# A nanobody against the strands and loops of aspartate 1-decarboxylase

A glutamate marks this site on aspartate 1-decarboxylase from Fibrobacterota. Its negative charge lies on a strand, near aromatic side chains and beside a loop that runs from two basic residues into glycine and serine. All structures and binding effects described here were predicted by a model, and none is an experimental finding.

Target sequence: MTRRFLSAKLRDIVVTGAFIDYEGSITLDENYLEQTGILPFEEVHVLNVDTGTRFVTYAIKGKRGSGAVELNGPAAHLGKPGDRIMVLTYAYLTAEDIPHHKPRIVSILPK

Starting nanobody: QVQLQESGGGLVQAGGSLRLSCTASGRTFILAAVGWFRQAPGKDREFVAAIYLYTGGTDNAGSVKGRFTISRDNAKNTVYLQMNSLKPEDTAVYYCAAARRAGDESEDDYDYWGQGTQVTVSS

Computed backbone of the complex, before any changes:
Amino acid sequence: MTRRFLSAKLRDIVVTGAFIDYEGSITLDENYLEQTGILPFEEVHVLNVDTGTRFVTYAIKGKRGSGAVELNGPAAHLGKPGDRIMVLTYAYLTAEDIPHHKPRIVSILPK
Amino acid sequence: QVQLQESGGGLVQAGGSLRLSCTASGRTFILAAVGWFRQAPGKDREFVAAIYLYTGGTDNAGSVKGRFTISRDNAKNTVYLQMNSLKPEDTAVYYCAAARRAGDESEDDYDYWGQGTQVTVSS
């Protein structure tokens, strides 16, 4: 039996762009992905602090050092530049893994 | 929507310096990156440097690393390319480009382009 636990949380980030005519995804600066351990194409949950919405998409790599936080395709309807968001991942853990699990929680400073 | 105007090009001797300027006008608040590209006669246009407007982070092509510095003055909506230790190989038309998304070094990621300014480095 596995149970689902928070794996990574990227918080205190601000949307930098919204592009409805691009493939549905969220683009995140590669530095943010590395700090959290989130992989390209990994399923992510996005919580928009300013609108109260929650949606699911996948992450793609943004240019390292750019600060990119871009909502693409249908996700572009769910936020706009300036919105504060959080990005979460979850993992399925066995009973053996649970006592050793430490989620990676990363806070990004404002621009 | 966005207009870019380069200035500062010209003729300089090898070892010399020039500073290129790129002034943006129009809906500049939509921009995520400004970069410089160059094209020598008979060659493909190549990436030179970029600045990412959200972070202030910069990136340089390997061929100009340590010699060229990209910077910005937000109050003037202007990006600069300081070119030091110039070589004849740096002779090209230099283009300012701007992108709505933070892209890679590909010119395909840049949405707006200036007309170009000639830089000529003599021996």

Residues are numbered sequentially along each chain, without an antibody numbering scheme. Each design was made from, and compared with, the best one so far, called the parent.

In the starting complex, binder Arg101 in CDR3 formed a salt bridge with target Glu70, hydrogen-bonded to Asn72 and lay against Phe19 and Tyr22. Its neighbours Arg100 and Ala102 met target Phe19 and Glu70, respectively. In CDR2, binder Tyr52, Tyr54, Thr55 and Asp59 lined the target loop from Lys63 to Gly67, with Tyr54 also reaching Thr16.

## The Glu70 strand and the Gly65 loop

Against the starting nanobody, Tyr52→Ser with Arg101→Tyr likely lost on binding. The variant had no reliable pose. Serine lacked the ring that had rested on target Lys63 and Ser66, and tyrosine lacked a charge to pair with Glu70, so either edit could have been responsible.

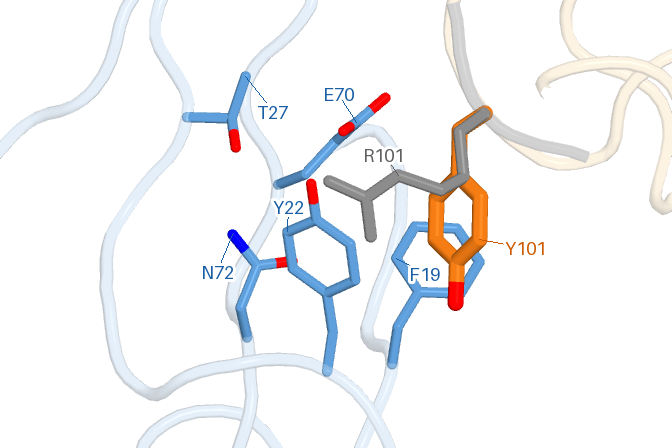
Arg101→Tyr overlaid on the parent's pose near target Phe19, Tyr22, Glu70 and Asn72, with the old side chain gray, the new one orange and target residues blue. Dashes in these pictures mark polar contacts in a single prediction; the discussion ignores those that don't recur across predictions.

Introduced into CDR2, Gly57→Leu improved the predicted affinity. Glycine had only grazed target Gly65, whereas leucine packed against it. A target glycine leaves its backbone accessible, and the added side chain probably covered that surface. This design became the parent.

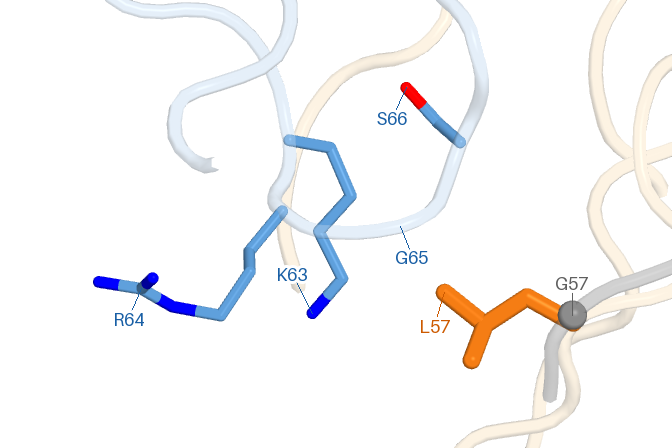
Gly57→Leu beside target Lys63, Arg64, Gly65 and Ser66.

Together, Tyr52→Trp, Tyr54→Leu and Arg101→Met made modelled binding much weaker. The complex could not be placed with confidence. The edits enlarged the ring at target Ser66, removed the ring at Thr16 and left Glu70 without its charged partner, and their effects could not be separated.

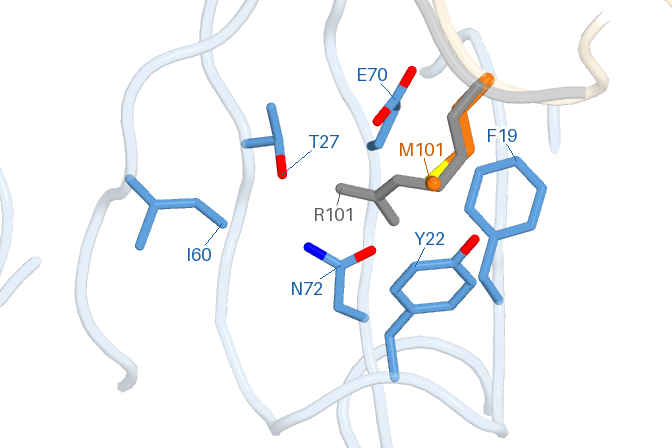
Arg101→Met overlaid on the parent's pose near target Phe19, Tyr22, Glu70 and Asn72.

Arg101→Tyr, placed alone in the parent, seemed highly unfavorable to predicted binding. No dependable pose emerged. Tyrosine could in principle pack against target Phe19 and Tyr22, but it could not reproduce the salt bridge to Glu70, suggesting that aromatic contact was not enough here.

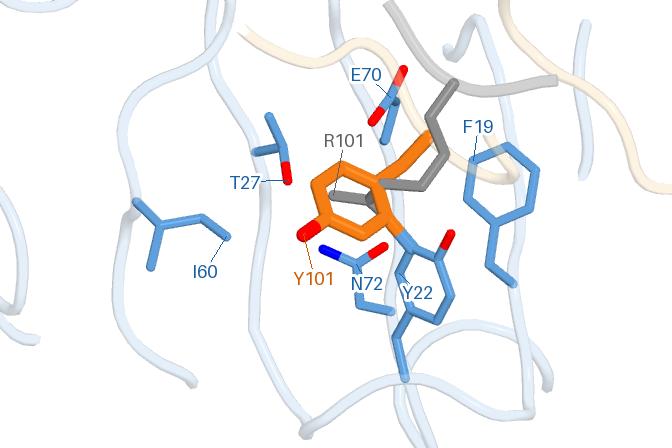
Arg101→Tyr among target Phe19, Tyr22, Glu70 and Asn72.

## The margins of the Lys63–Gly67 loop

Against the parent, Leu57→Trp with Gly103→Ser likely lost heavily on binding. The pose became uncertain. Tryptophan may have been too bulky against target Gly65, or serine may have constrained CDR3 where glycine had just brushed Lys63.

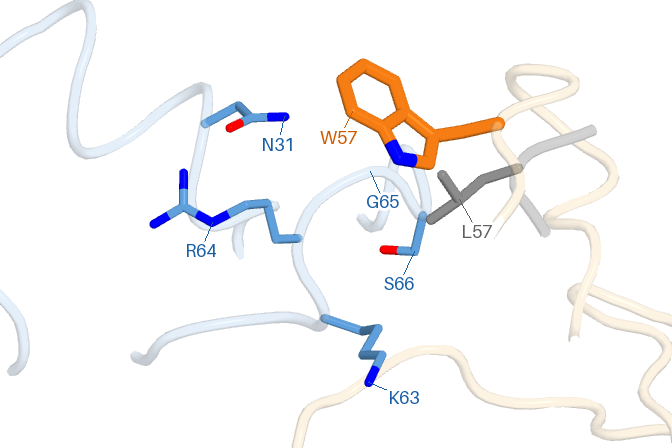
Leu57→Trp beside target Arg64, Gly65 and Ser66.

Introduced together, Phe29→Ser, Leu57→Arg and Ala102→Val severely compromised the predicted affinity. No convincing complex remained. Phe29, in CDR1, had made no lasting target contact, while Leu57 had covered target Gly65. Ala102 had hydrogen-bonded to Glu70 through its backbone, an arrangement that a branched valine might have disturbed.

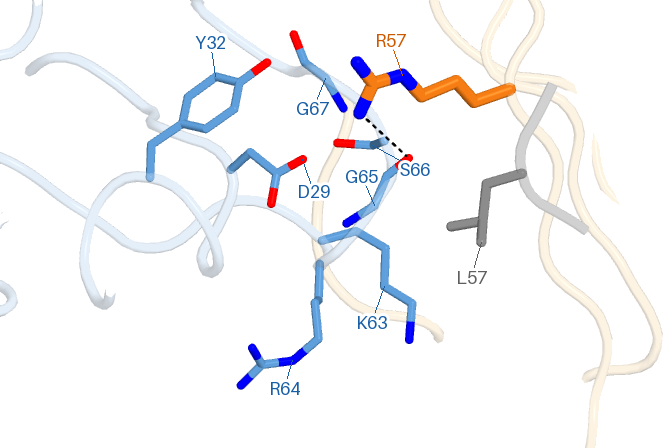
Leu57→Arg near target Asp29, Arg64, Gly65 and Ser66.

Leu57→Glu, Arg100→Thr and Gly103→Asp made computed binding far weaker. Their contacts could not be resolved. Threonine was short for reaching target Phe19, and although the new acids might have suited Lys63 and Arg64, aspartate also risked repulsion from Glu70.

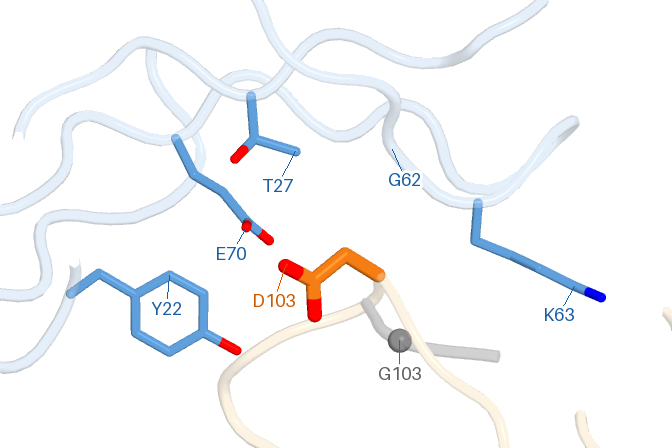
Gly103→Asp near target Tyr22, Lys63 and Glu70.

## The contacts at Ser66 and Phe19

It seemed that Tyr52→Leu with Arg100→Gln was strongly unfavorable to modelled binding. The variant found no settled position. Both edits removed large, flat groups: the ring against target Lys63 and Ser66, and the guanidinium of the arginine that lay on Phe19. Either loss might have mattered.

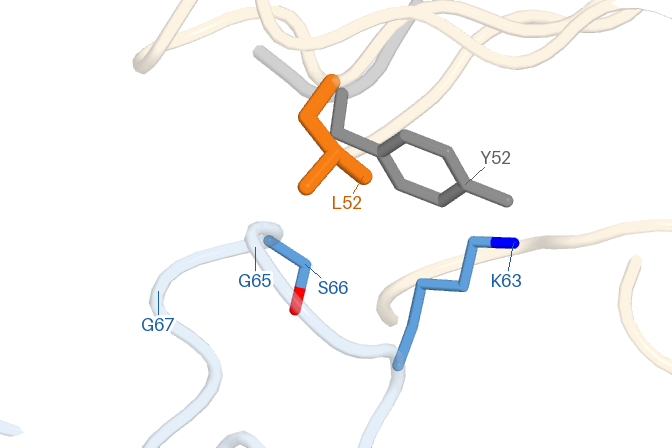
Tyr52→Leu overlaid on the parent's pose beside target Lys63, Gly65 and Ser66.

Against the parent, Thr55→Val, Leu57→Arg and Arg100→Tyr likely lost by a wide margin. The pose was again unreliable. Valine resembled threonine in shape but had no hydroxyl, which may have cost the hydrogen bond to the backbone of target Gly65. The simultaneous changes facing Gly65 and Phe19 left the cause open.

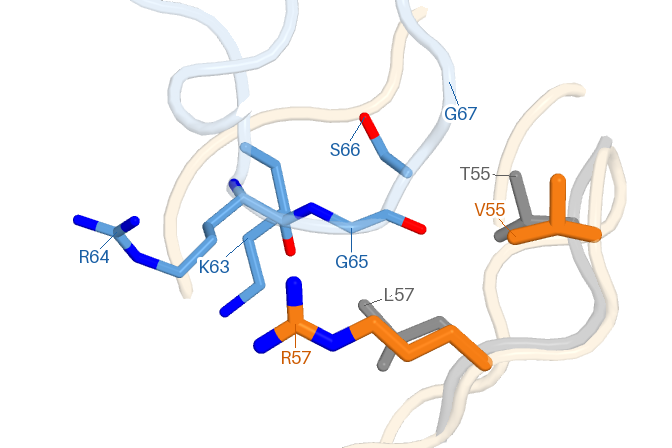
Leu57→Arg and Thr55→Val overlaid on the parent's pose along target Arg64, Gly65 and Ser66.

## The surroundings of Glu70

Introduced into CDR3, Arg101→Gly and Ala102→Leu gave a greatly reduced predicted affinity. No trustworthy pose was obtained. Glycine removed the entire side chain that had spanned target Phe19, Tyr22, Glu70 and Asn72, while leucine added bulk at the backbone bond to Glu70.

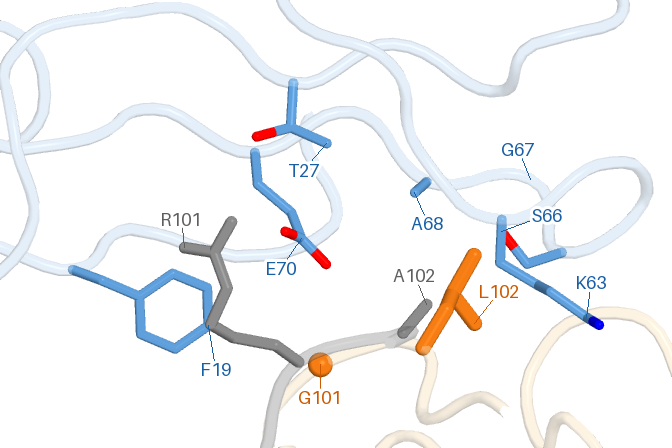
Arg101→Gly and Ala102→Leu overlaid on the parent's pose near target Phe19, Ala68 and Glu70.

Arg101→Asn alone made modelled binding much weaker. The binder's placement became doubtful. Asparagine could still donate hydrogen bonds, but it was short and neutral. Taken with the tyrosine result, this suggested that target Glu70 and its aromatic neighbours called for reach and positive charge together.

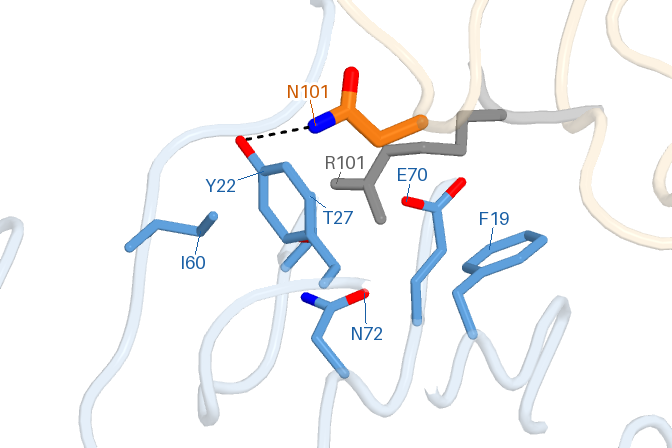
Arg101→Asn among target Phe19, Tyr22, Glu70 and Asn72.

Arg101→Leu with Gly103→Phe appeared very unfavorable to predicted binding. The interface was left undefined. Leucine offered nothing polar to target Glu70 or Asn72, consistent with the earlier losses at this position, and phenylalanine may also have crowded CDR3 near Lys63.

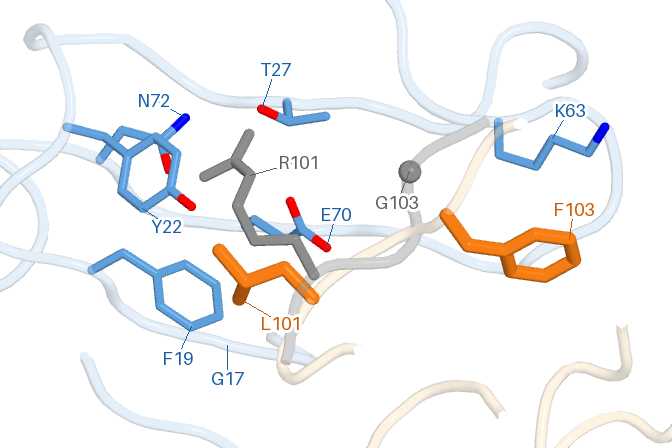
Arg101→Leu and Gly103→Phe overlaid on the parent's pose near target Phe19, Tyr22, Lys63 and Glu70.

## The backbone of Gly65 and its neighbours

Against the parent, Ala33→Gln, Leu57→Asn and Glu105→Phe likely won on binding by a large margin. Asparagine replaced leucine's packing with a hydrogen bond to the backbone of target Gly65, a plausible match for an exposed peptide group. Binder Tyr52 shifted its contact from Lys63 to Gly65, and the salt bridge between binder Asp59 and target Lys63 disappeared. Positions 33 and 105 made no steady target contact before or after, but indirect effects were possible, so asparagine could not be credited alone. All three edits passed into the new parent.

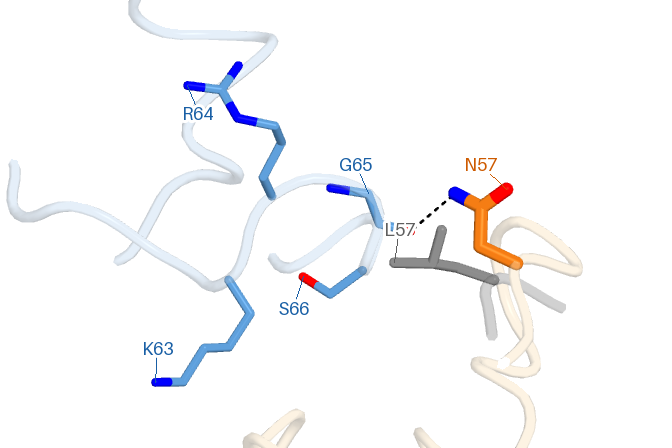
Leu57→Asn beside target Arg64, Gly65 and Ser66.

Introduced into this parent, Tyr52→Asn sharply lowered the predicted affinity. No reliable pose survived. Tyrosine had lain across target Gly65 and Ser66, and a small amide probably could not cover the same surface.

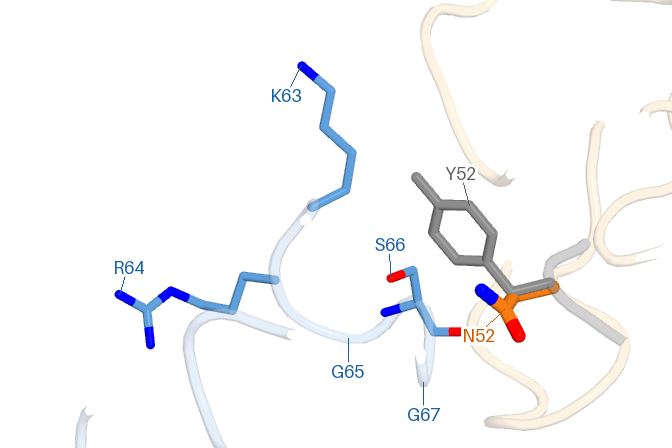
Tyr52→Asn overlaid on the parent's pose beside target Gly65 and Ser66.

Thr55→Leu with Arg101→Trp made computed binding far weaker. The complex was poorly determined. Leucine had no hydroxyl to offer the backbone of target Gly65, and tryptophan, like the other neutral replacements, could not form a salt bridge with Glu70.

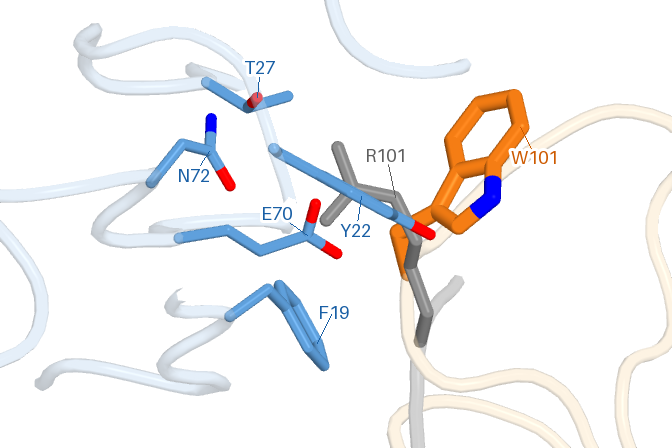
Arg101→Trp among target Phe19, Tyr22, Glu70 and Asn72.

## The rim at Thr16 and Pro81

It seemed that Ile30→Leu, in CDR1, was inconsequential for predicted binding. Isoleucine had skimmed target Thr16, and leucine skimmed Pro81 instead. Exchanging one marginal contact for another apparently changed little, and the parent was kept.

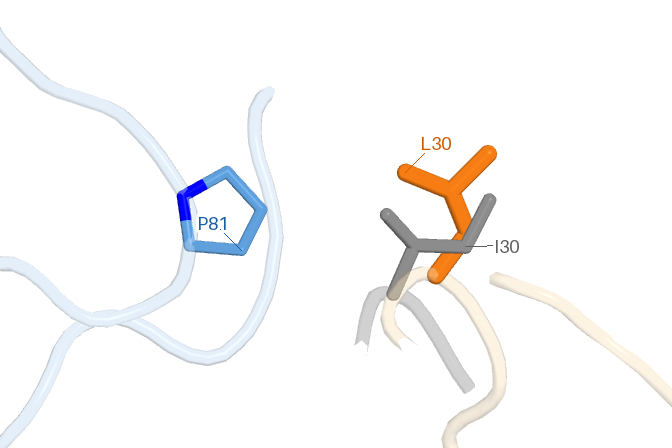
Ile30→Leu near target Pro81.

Against the parent, Tyr52→Thr, Tyr54→Leu and Arg100→Tyr likely lost badly on binding. No pose could be trusted. CDR2 gave up the rings that had met target Gly65, Ser66 and Thr16, while CDR3 changed its contact with Phe19. The edit at position 52 might have sufficed, given the asparagine result.

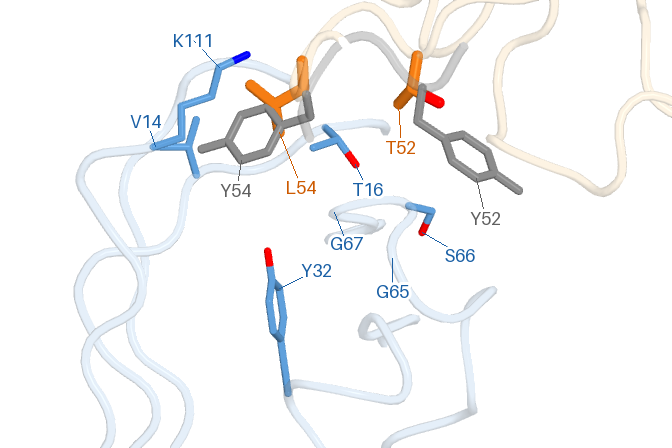
Tyr54→Leu and Tyr52→Thr near target Thr16, Gly65, Ser66 and Gly67.

## The basic residues Lys63 and Arg64

Introduced together, Tyr52→Phe and Gly103→Leu strongly compromised the predicted affinity. Here the contacts could still be read. Phenylalanine kept the packing on target Gly65 and Ser66 and added Lys63, while leucine lightly touched Thr27, Lys61 and Lys63. Binder Ala102 gained a backbone hydrogen bond to Lys63, and Phe105 packed against the same residue, but Arg101 no longer packed on Glu70. CDR3 may have been drawn toward Lys63 at the expense of its fit at Glu70, although the missing tyrosine hydroxyl could also have mattered.

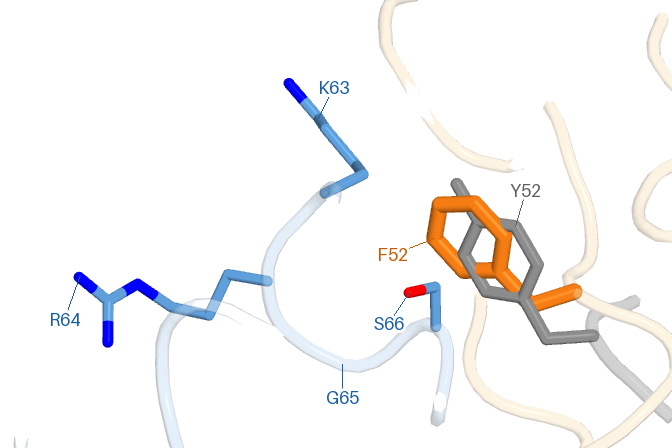
Tyr52→Phe beside target Lys63, Gly65 and Ser66.

Gly56→Arg with Asn57→Lys made modelled binding stronger. Lysine exchanged the hydrogen bond to target Gly65 for one to the backbone of Arg64, and also packed on Gly65. Its long chain plausibly allowed both interactions despite the loop's positive charge. Arg56, like the glycine before it, made no lasting contact, and binder Thr55 lost its packing on Ser66. The pair was carried forward, with the share of each edit unknown.

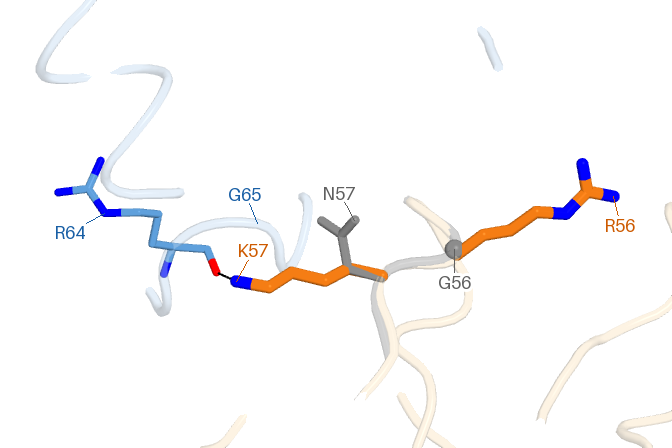
Asn57→Lys and Gly56→Arg beside target Arg64 and Gly65.

## What the target asks of a binder

That design was the best overall. It carried Ala33→Gln, Gly56→Arg, Gly57→Lys and Glu105→Phe relative to the start, had a confidently modelled interface and was predicted to bind far better.

Final nanobody: QVQLQESGGGLVQAGGSLRLSCTASGRTFILAQVGWFRQAPGKDREFVAAIYLYTRKTDNAGSVKGRFTISRDNAKNTVYLQMNSLKPEDTAVYYCAAARRAGDFSEDDYDYWGQGTQVTVSS

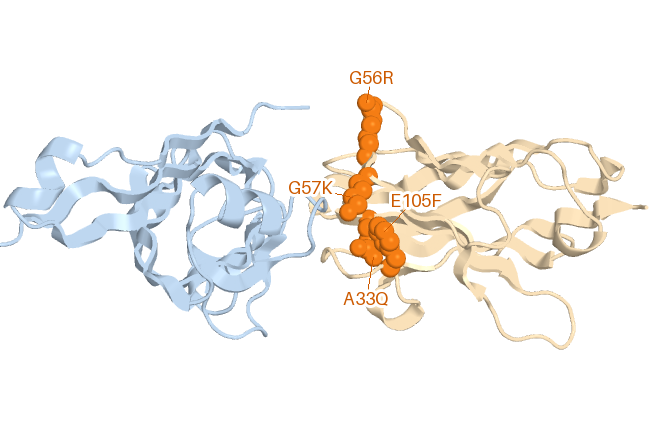
The final complex, with the target pale blue, the binder pale orange and the side chains that differ from the start shown as orange spheres.

The predictions favored arginine at binder position 101, where one long, positive side chain served target Glu70, Asn72, Phe19 and Tyr22. They also favored tyrosine at 52, lying across Gly65 and Ser66. Every design that replaced either residue fared worse, including those with no other edit.

Position 57 offered room for gain. The predictions favored a side chain that engaged the backbone of target Arg64 or Gly65 by packing, hydrogen bonding or both, although only leucine's benefit was isolated. Tryptophan, arginine and glutamate appeared there only in losing combinations.

More tentatively, since these positions were never edited alone, the predictions favored keeping binder Tyr54 on Thr16, a hydroxyl at 55 for Gly65, Arg100 on Phe19 and small residues at 102 and 103. They argued against neutral substitutes for Arg101, against removing the ring at 52, and against pursuing contacts with target Lys63 at the cost of the fit around Glu70.